# Refining a minibinder against a TFIIB-type zinc ribbon protein

The target is a TFIIB-type zinc ribbon-containing protein from Anaerolineales, or possibly one domain of it: MSERVRLIPLQCPRCSTPVAAQPDEVAWVCAQCGQGMLLSDEEGVQRLDVFFSSAVPSGKVGNPFWVARGVVRPLVRQTYQGDASQEMHTWWAVPRLFFIPAFRLKIEESVALGVKYLLQPVRMEVGSPVPFKPVVVSPEDLVPLAEFMVMNIEAERKDALREFRFEIGLDSPQLWILP

The starting design is a 94-residue minibinder: DDDVPYAVSDNYDAFLKIVGKKDQRFRLISPDGEREPVQLRKVRIEEDDDGKLVITLKLQNLDDPDVTIYVTFVVDDDGKIYIDDVKIRRRRRR

Predicted starting complex, target first:
């Protein structure tokens, strides 16, 4: 197996303007031409559609989220006491919209915010571009984060959860700048 | 042996445009998939004993400023660019 090092130049794929990225940033909007950008380890800097919610207040910095539709299939639910399986099956019977924070947060805060928006989805209407916090979460990291959100929801039901196993599939995520 | 090094471009003129920009930033991807944010500090272009162009980039690790990475490229007769060597240097501080 050949060993190789790769250097990916941080430039806008549309206009070649250099990107002034923070060390851990993985997505940007070009300051020159407005093109959204995502770092791919395999493809280099790729074009990305970035959606801006009109709900971001004037003069505020938006919060980036990866938004994806998820299907959760429960497999095993064991409890020490109680049985919330019916609530679980009812809730996950339909696909749910996952909002995964893409800006710097402690893991506990990220999960709590994601669960909040999963339970009370934000209405997303497209507005004008606004400044937003650095995007530091890669799409490759979304499934583990979504799994923590599912575990958090199921651990908070009114039974004494012992073991919970499930499968999750996320569709193609979109980057949304939300309030 | 087919250990072809990965380069930022397979075209010399395009490569020069990239590394000619002041303080050009890159993501360095190691063979194990680790991503390192690096910034170009110096470009050195010279000829080897065979008359082939050798280009050395001095890159500073932005997450660990004591670490400098030197990437050496060789340009072949067809104008293709290959990574010839990668050296990592750590400055020792107290």
């Amino acid at each position: 197996m050949s060993e190789r090092v790769r250097l990916i130049p941080l430039q806008c794929p549309r206009c070649s303007t250099p990107v002034a990225a923070q060390p851990d940033e993985v997505a940007w909007v070009c300051a020159q031409c407005g093109q959204g950008m995502l770092l791919s380890d395999e493809e280099g800097v790729q074009r990305l559609d970035v959606f801006f919610s009109s709900a971001v207040p004037s003069g505020k910095v938006g919060n980036p989220f990866w938004v994806a539709r998820g299907v959760v299939r429960p497999l095993v639910r064991q409890t020490y006491q109680g049985d919330a399986s019916q609530e679980m099956h009812t809730w996950w019977a339909v696909p749910r919209l996952f909002f995964i924070p893409a800006f710097r947060l402690k893991i506990e805060e990220s999960v709590a915010l994601g669960v909040k928006y999963l339970l009370q989805p934000v209405r997303m209407e497209v507005g004008s571009p606004v400044p937003f916090k650095p995007v530091v979460v890669s799409p490759e990291d979304l499934v583990p984060l979504a799994e923590f959100m599912v575990m958090n929801i199921e651990a908070e039901r009114k039974d004494a959860l012992r073991e919970f196993r499930f499968e999750i599939g996320l569709d193609s995520p979109q980057l949304w700048i939300l309030p | 042996d087919d250990d072809v090094p990965y380069a930022v471009s397979d075209n010399y003129d395009a490569f020069l445009k990239i590394v000619g920009k002041k303080d050009q930033r890159f993501r360095l991807i190691s063979p194990d998939g680790e991503r390192e944010p690096v910034q170009l500090r110096k470009v050195r272009i010279e000829e080897d004993d065979d008359g082939k162009l050798v280009i050395t980039l001095k890159l500073q690790n932005l997450d660990d400023p004591d670490v400098t990475i030197y990437v050496t490229f060789v340009v072949d007769d067809d104008g293709k660019i290959y990574i010839d060597d990668v050296k990592i240097r750590r400055r020792r501080r107290r």

The site centers on the target strand from R6 to P9. The binder's first strand lies alongside it, with R25, R27 and I29 making backbone hydrogen bonds to target L10, I8 and R6. Nearby are the target's loop from P18 to E25, its L39 and its acidic D41.

Structures and outcomes alike are computed, not measured, with each effect found by comparing predicted interfaces. Every round mutates the current lead, the best design so far.

## Round 1: I18H/I29W

Binder I18, in the first helix, packs against target P9, while I29 pairs with target R6 and touches R6 and I8. The variant ranks far worse. The prediction cannot place it reliably, so its contacts are unknown. A polar histidine may suit the proline poorly, or tryptophan may crowd the paired strands.

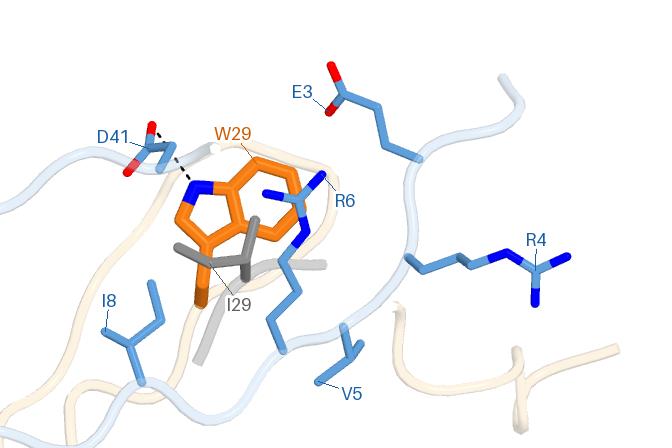
I29W near target R6, I8 and D41, with the old side chain gray, the new one orange and target residues blue. Each close-up shows one of several predicted models, with close polar atoms joined by dashes; the text goes by what most predictions agree on, which may be fewer bonds.

## Round 2: V8F/I18L/P37S/L62I

Binder V8 touches target L7 and P9, I18 touches P9, and P37 touches P23. Binder L62 has no steady contact. This combination ranks worse. F8 keeps only target L7, L18 stays on P9, and S37 trades packing for a hydrogen bond to the A21 backbone. Reduced nonpolar contact is a plausible cause.

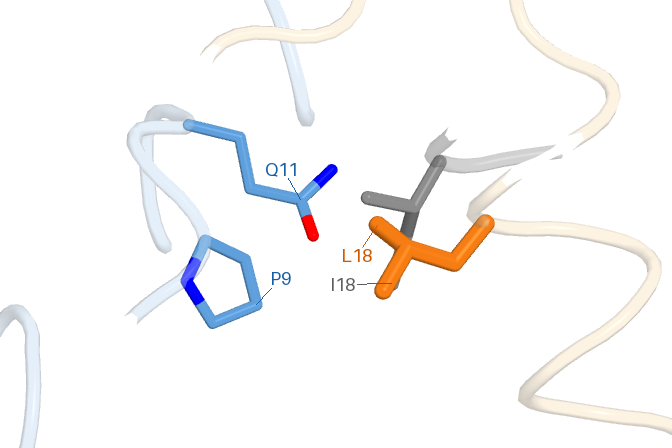
I18L with target P9 and Q11.

## Round 3: L62P/D63E

In this binder loop, L62 makes no lasting contact and D63 only grazes target P23. The pair ranks worse. E63 packs on target P23, but binder Q24 loses its hydrogen bond and packing with target Q11. The proline may reshape the loop unfavorably.

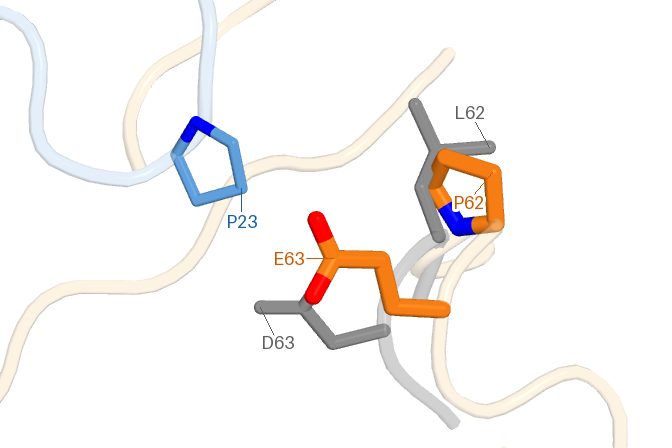
D63E and L62P near target P23, with the old binder laid onto the new pose.

## Round 4: V8I/F26I/I29L/P31E

Binder V8 contacts target L7 and P9, F26 spans L7 to P9, I29 meets R6 and I8, and P31 covers E3 to V5. The result ranks far worse, and no dependable binding mode emerges. Losing the broad phenylalanine ring could matter, as could placing a glutamate near target E3.

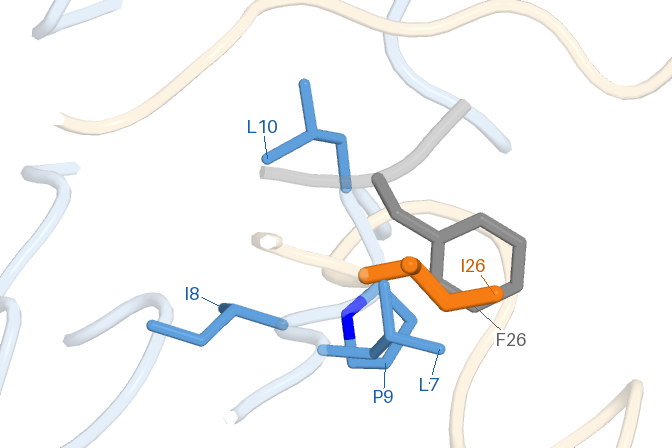
F26I with target L7 to L10, the variant laid onto the earlier design's pose.

## Round 5: P37I/F73L

Binder P37, on the second strand, rests against target P23. F73, on the fourth, touches target L7. The variant ranks better, and both mutations are carried forward. I37 reaches target L10 and binder A7 gains a backbone hydrogen bond with target L7, while L73 has no steady contact. Isoleucine plausibly fills the nonpolar space beside target L10 and restores a backbone NH to the binder strand, though neither mutation is tested alone.

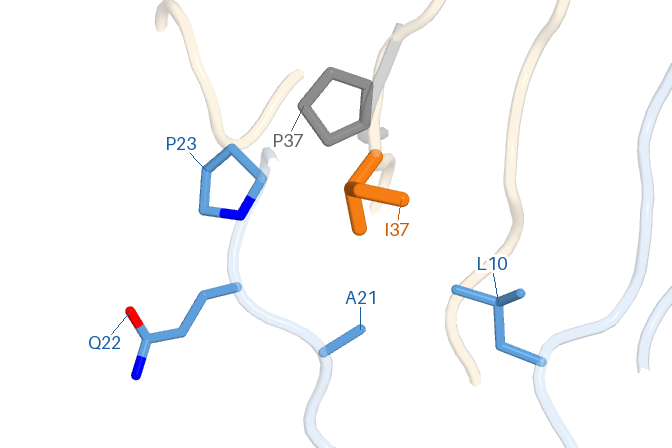
P37I with target L10, A21, Q22 and P23.

## Round 6: K22F

Binder K22 sits in a loop and brushes target P18. With phenylalanine there, the design ranks worse. The ring finds no stable partner, and binder Q24 stops packing on target Q11. The mutation probably just exposes a hydrophobic group to solvent.

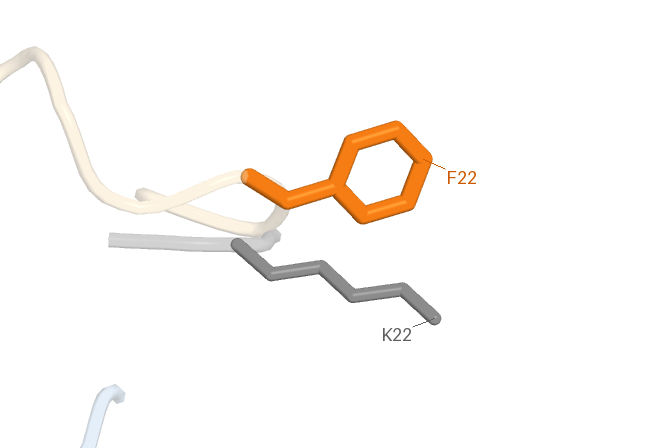
K22F, with no target residue close enough to draw.

## Round 7: V8R/R27Y

Binder V8 packs on target L7. R27 lies against target I8 and L39 and forms a salt bridge with D41. Together the mutations rank far worse. R8 leaves the interface. Y27 keeps the strand pairing and reaches target L10, P23 and W28, but the salt bridge disappears, as do binder Q24's hydrogen bonds. The added packing apparently cannot offset these losses.

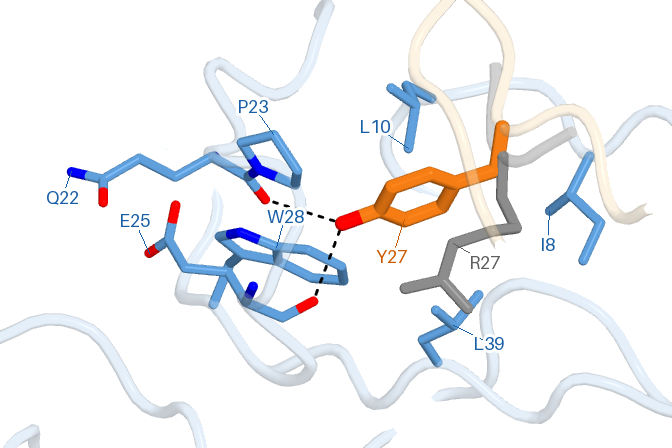
R27Y among target I8, L10, P23, W28 and L39.

## Round 8: D63A

Binder D63 now packs against target P23. Alanine ranks better and joins the lead. A63 keeps that contact, and neighboring binder L62 gains packing on target Q22 and P23. Removing a carboxylate, which is costly to strip of water, likely lets the loop settle against the proline.

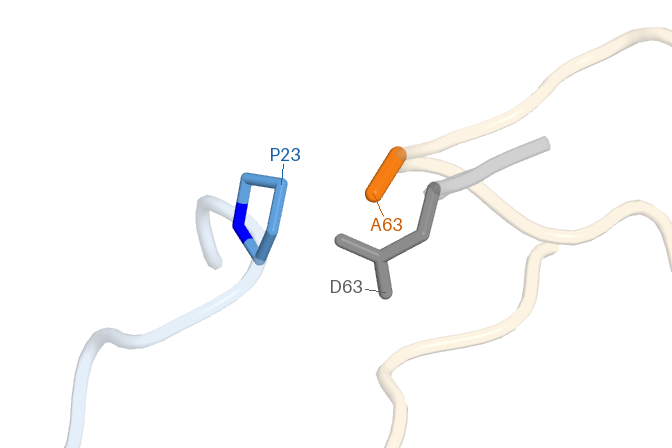
D63A beside target P23.

## Round 9: V4I

Binder V4, near the N-terminus, only skims target R4. The ranking is about the same, so the lead keeps valine. I4 makes no steady contact, suggesting that its extra carbon has nothing to pack against.

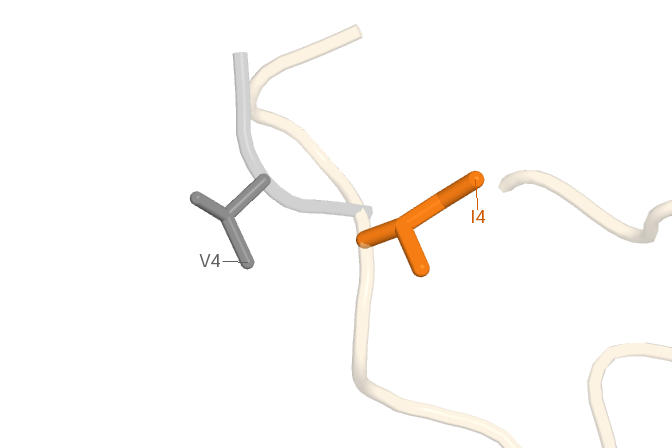
V4I, with the old binder laid onto the new pose and no target residue close enough to draw.

## Round 10: Y6L/Q24S/R25Q/R27N

Binder Y6 packs on target R6, and Q24 hydrogen-bonds to target L10 and Q11. R25 contacts target L10, A20 and A21, while R27 holds the salt bridge to D41. This set ranks far worse. L6 and Q25 preserve the old contacts, but S24 loses its partners. N27 bonds to the backbone of target S40 and G44 in place of the salt bridge. Shortening the side chains at 24 and 27 is the likeliest cost.

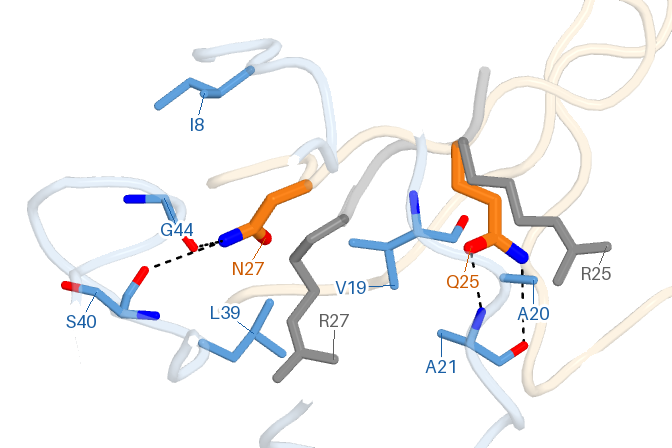
R27N and R25Q with target I8, A20, A21, L39, S40 and G44.

## Round 11: R27E

This mutation reverses the charge of binder R27, which packs on target I8 and L39 and pairs with D41. It ranks worse. The backbone pairing and the contact with target L39 survive, but packing on I8 is lost and E27 sits close to the like charge of D41. With no other mutation present, this is the clearest sign that position 27 prefers a positive side chain.

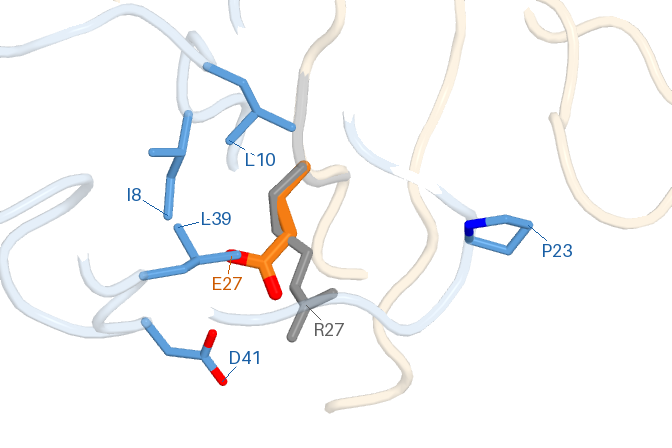
R27E with target I8, L39 and D41.

## Round 12: P5K/K22Y/F26L/I37T

Binder P5 and K22 lie at the fringe, near target R4 and P18. F26 covers target L7 to P9, and I37 packs on L10 and P23. The design ranks far worse. K5 and Y22 make no lasting contact, and T37 only grazes the target. L26 keeps its partners, but binder V8 and L59 lose target L7. Thinner packing in both nonpolar patches may explain the drop.

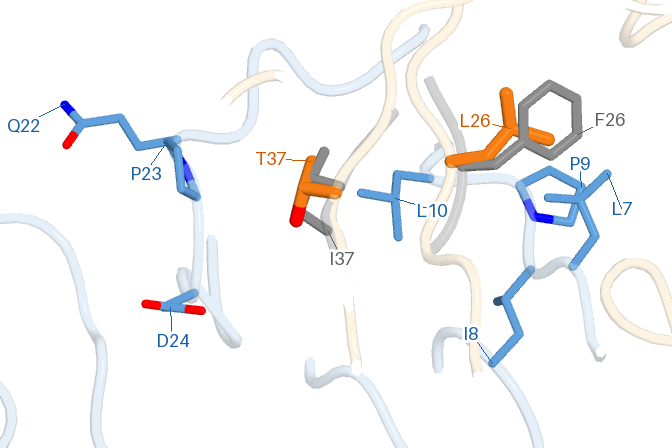
F26L and I37T with target L7 to L10 and Q22 to D24.

## Round 13: Y6S/L62I

Binder Y6 lies on target R6, and L62 on target Q22 and P23. The ranking is essentially unchanged, and neither mutation is kept. I62 retains both contacts, while S6 just brushes target L7. Unless the effects cancel, the tyrosine contributes little and either branched side chain serves at 62.

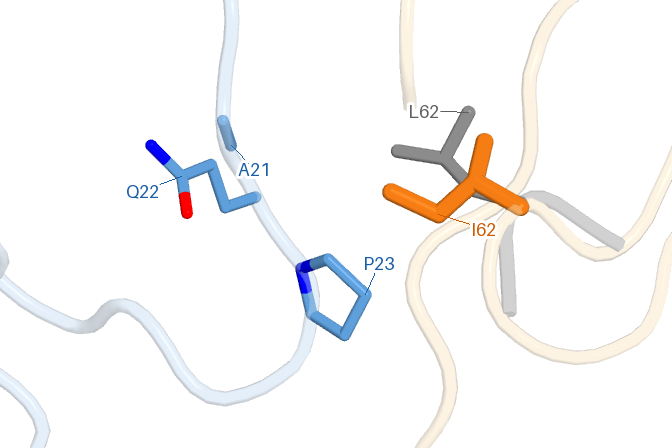
L62I with target A21, Q22 and P23.

## Round 14: D3I/V4I/L28F/R94N

Binder D3 and V4 graze target R4, L28 packs on target V5 and L7, and R94 has no steady contact. The variant ranks better and becomes the lead, with all four mutations. I3 now packs on target V5, F28 on L7 alone, and binder I83 gains target R6. I4 and N94 add little contact. Since V4I alone was neutral, better nonpolar cover from positions 3 and 28 is a reasonable guess.

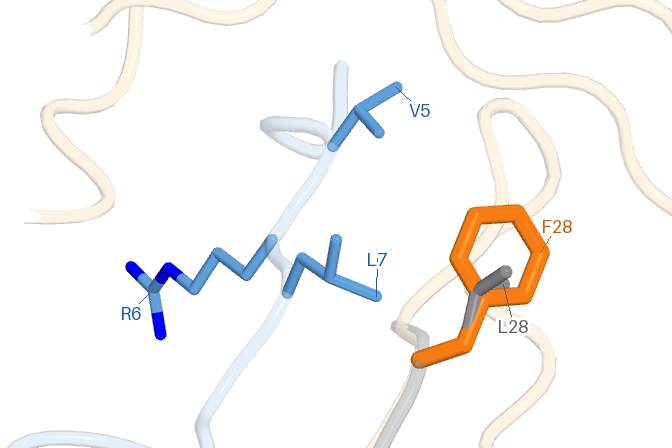
L28F with target V5, R6 and L7.

## Round 15: D1G/P5F

Neither binder D1 nor P5 holds a steady contact with the target. The variant ranks level with the lead and is set aside. The new residues do not engage either. Binder Y6 and I83 lose their packing on target R6, apparently at little cost.

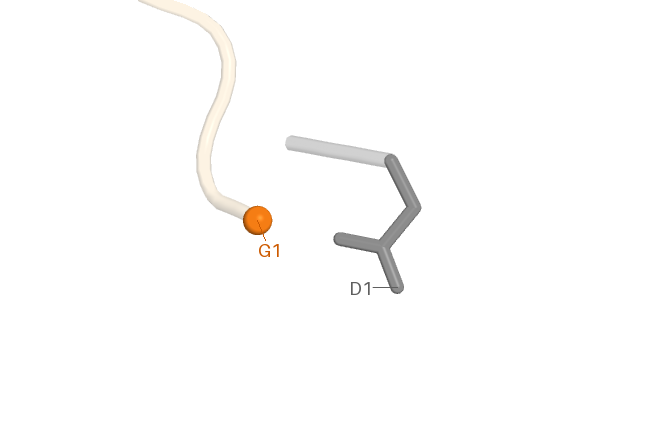
D1G, with the old binder laid onto the new pose and no target residue close enough to draw.

## Round 16: K21Y/R27W/F28Y/V71L

Binder K21 packs on target P18, and R27 contacts target I8, L39 and D41. F28 rests on target L7, which V71 only brushes. These mutations rank worse. Y21 keeps target P18, Y28 adds V5, and L71 packs on L7. W27 retains its packing but offers target D41 only a neutral hydrogen bond. The missing charge may again outweigh the added packing.

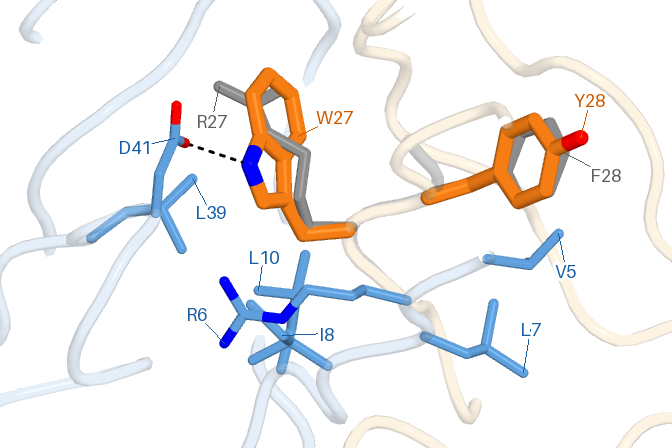
R27W and F28Y with target V5, L7, I8, L39 and D41.

## Round 17: I37V

Binder I37 fits against target L10, A21 and P23. Valine, one carbon shorter, ranks worse. It still touches target L10 and P23 but no longer reaches A21, which suggests that this space needs isoleucine's full length.

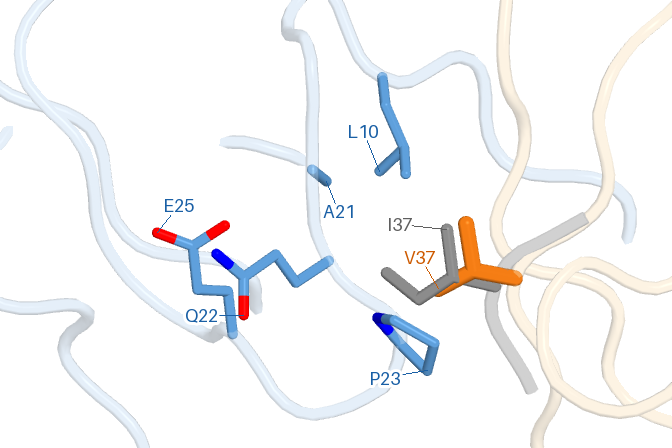
I37V with target L10, A21 and P23.

## Round 18: D2G

Binder D2 has no regular partner on the target. Glycine ranks about the same and is not adopted. It makes no contact either, so this end of the chain probably matters little to the interface.

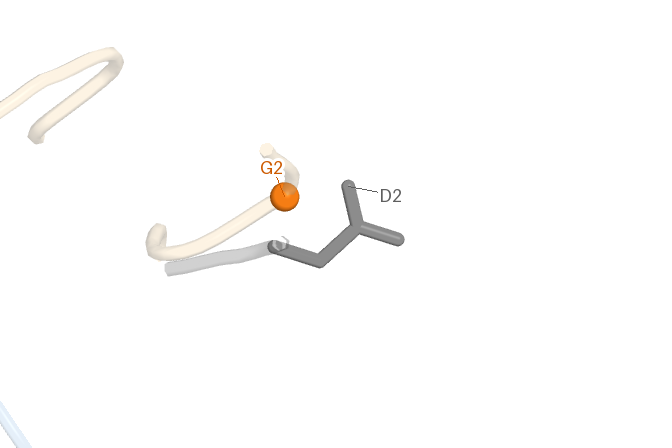
D2G, with no target residue close enough to draw.

## The final design

The best design comes from round 14 and carries D3I/V4I/L28F/P37I/D63A/F73L/R94N. It ranks far better than the start, and its interface is predicted with confidence.

Its sequence is: DDIIPYAVSDNYDAFLKIVGKKDQRFRFISPDGEREIVQLRKVRIEEDDDGKLVITLKLQNLADPDVTIYVTLVVDDDGKIYIDDVKIRRRRRN

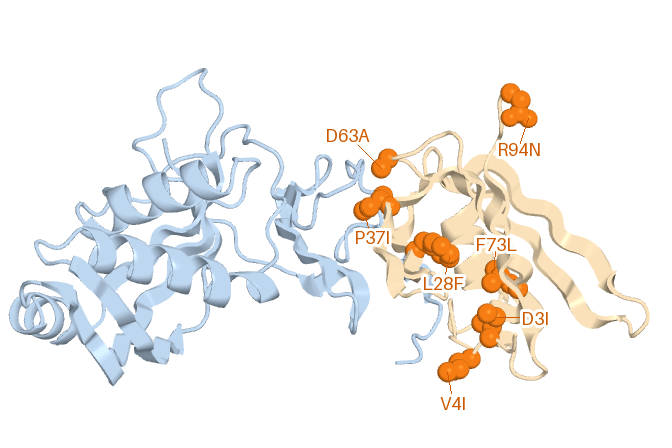
The final complex, with the target pale blue, the binder pale orange and side chains that differ from the start as orange spheres.

## What this target wants

The predictions favor a binder strand paired with the target's backbone through positions 25, 27 and 29. Arginine suits position 27, packing on target I8 and L39 while its charge meets D41, and every variant replacing it ranks worse. Binder R35 also pairs with that aspartate, and Q24 supplies hydrogen bonds to target L10 and Q11.

Around this strand, the predictions favor nonpolar side chains of the right size. Binder I37 fills the space between target L10, A21 and P23, while L62 and a small, uncharged A63 lie against P23. Binder I3, I18, F26, F28 and I29 line the target from V5 to P9, although evidence for these comes only from combined mutations.

The changes to avoid are removing the positive charge at 27, shrinking 37, and placing an aromatic ring at 22. Replacing F26 or I29 also looks risky, while the mutations tried at positions 1, 2 and 4 offer no predicted gain of their own.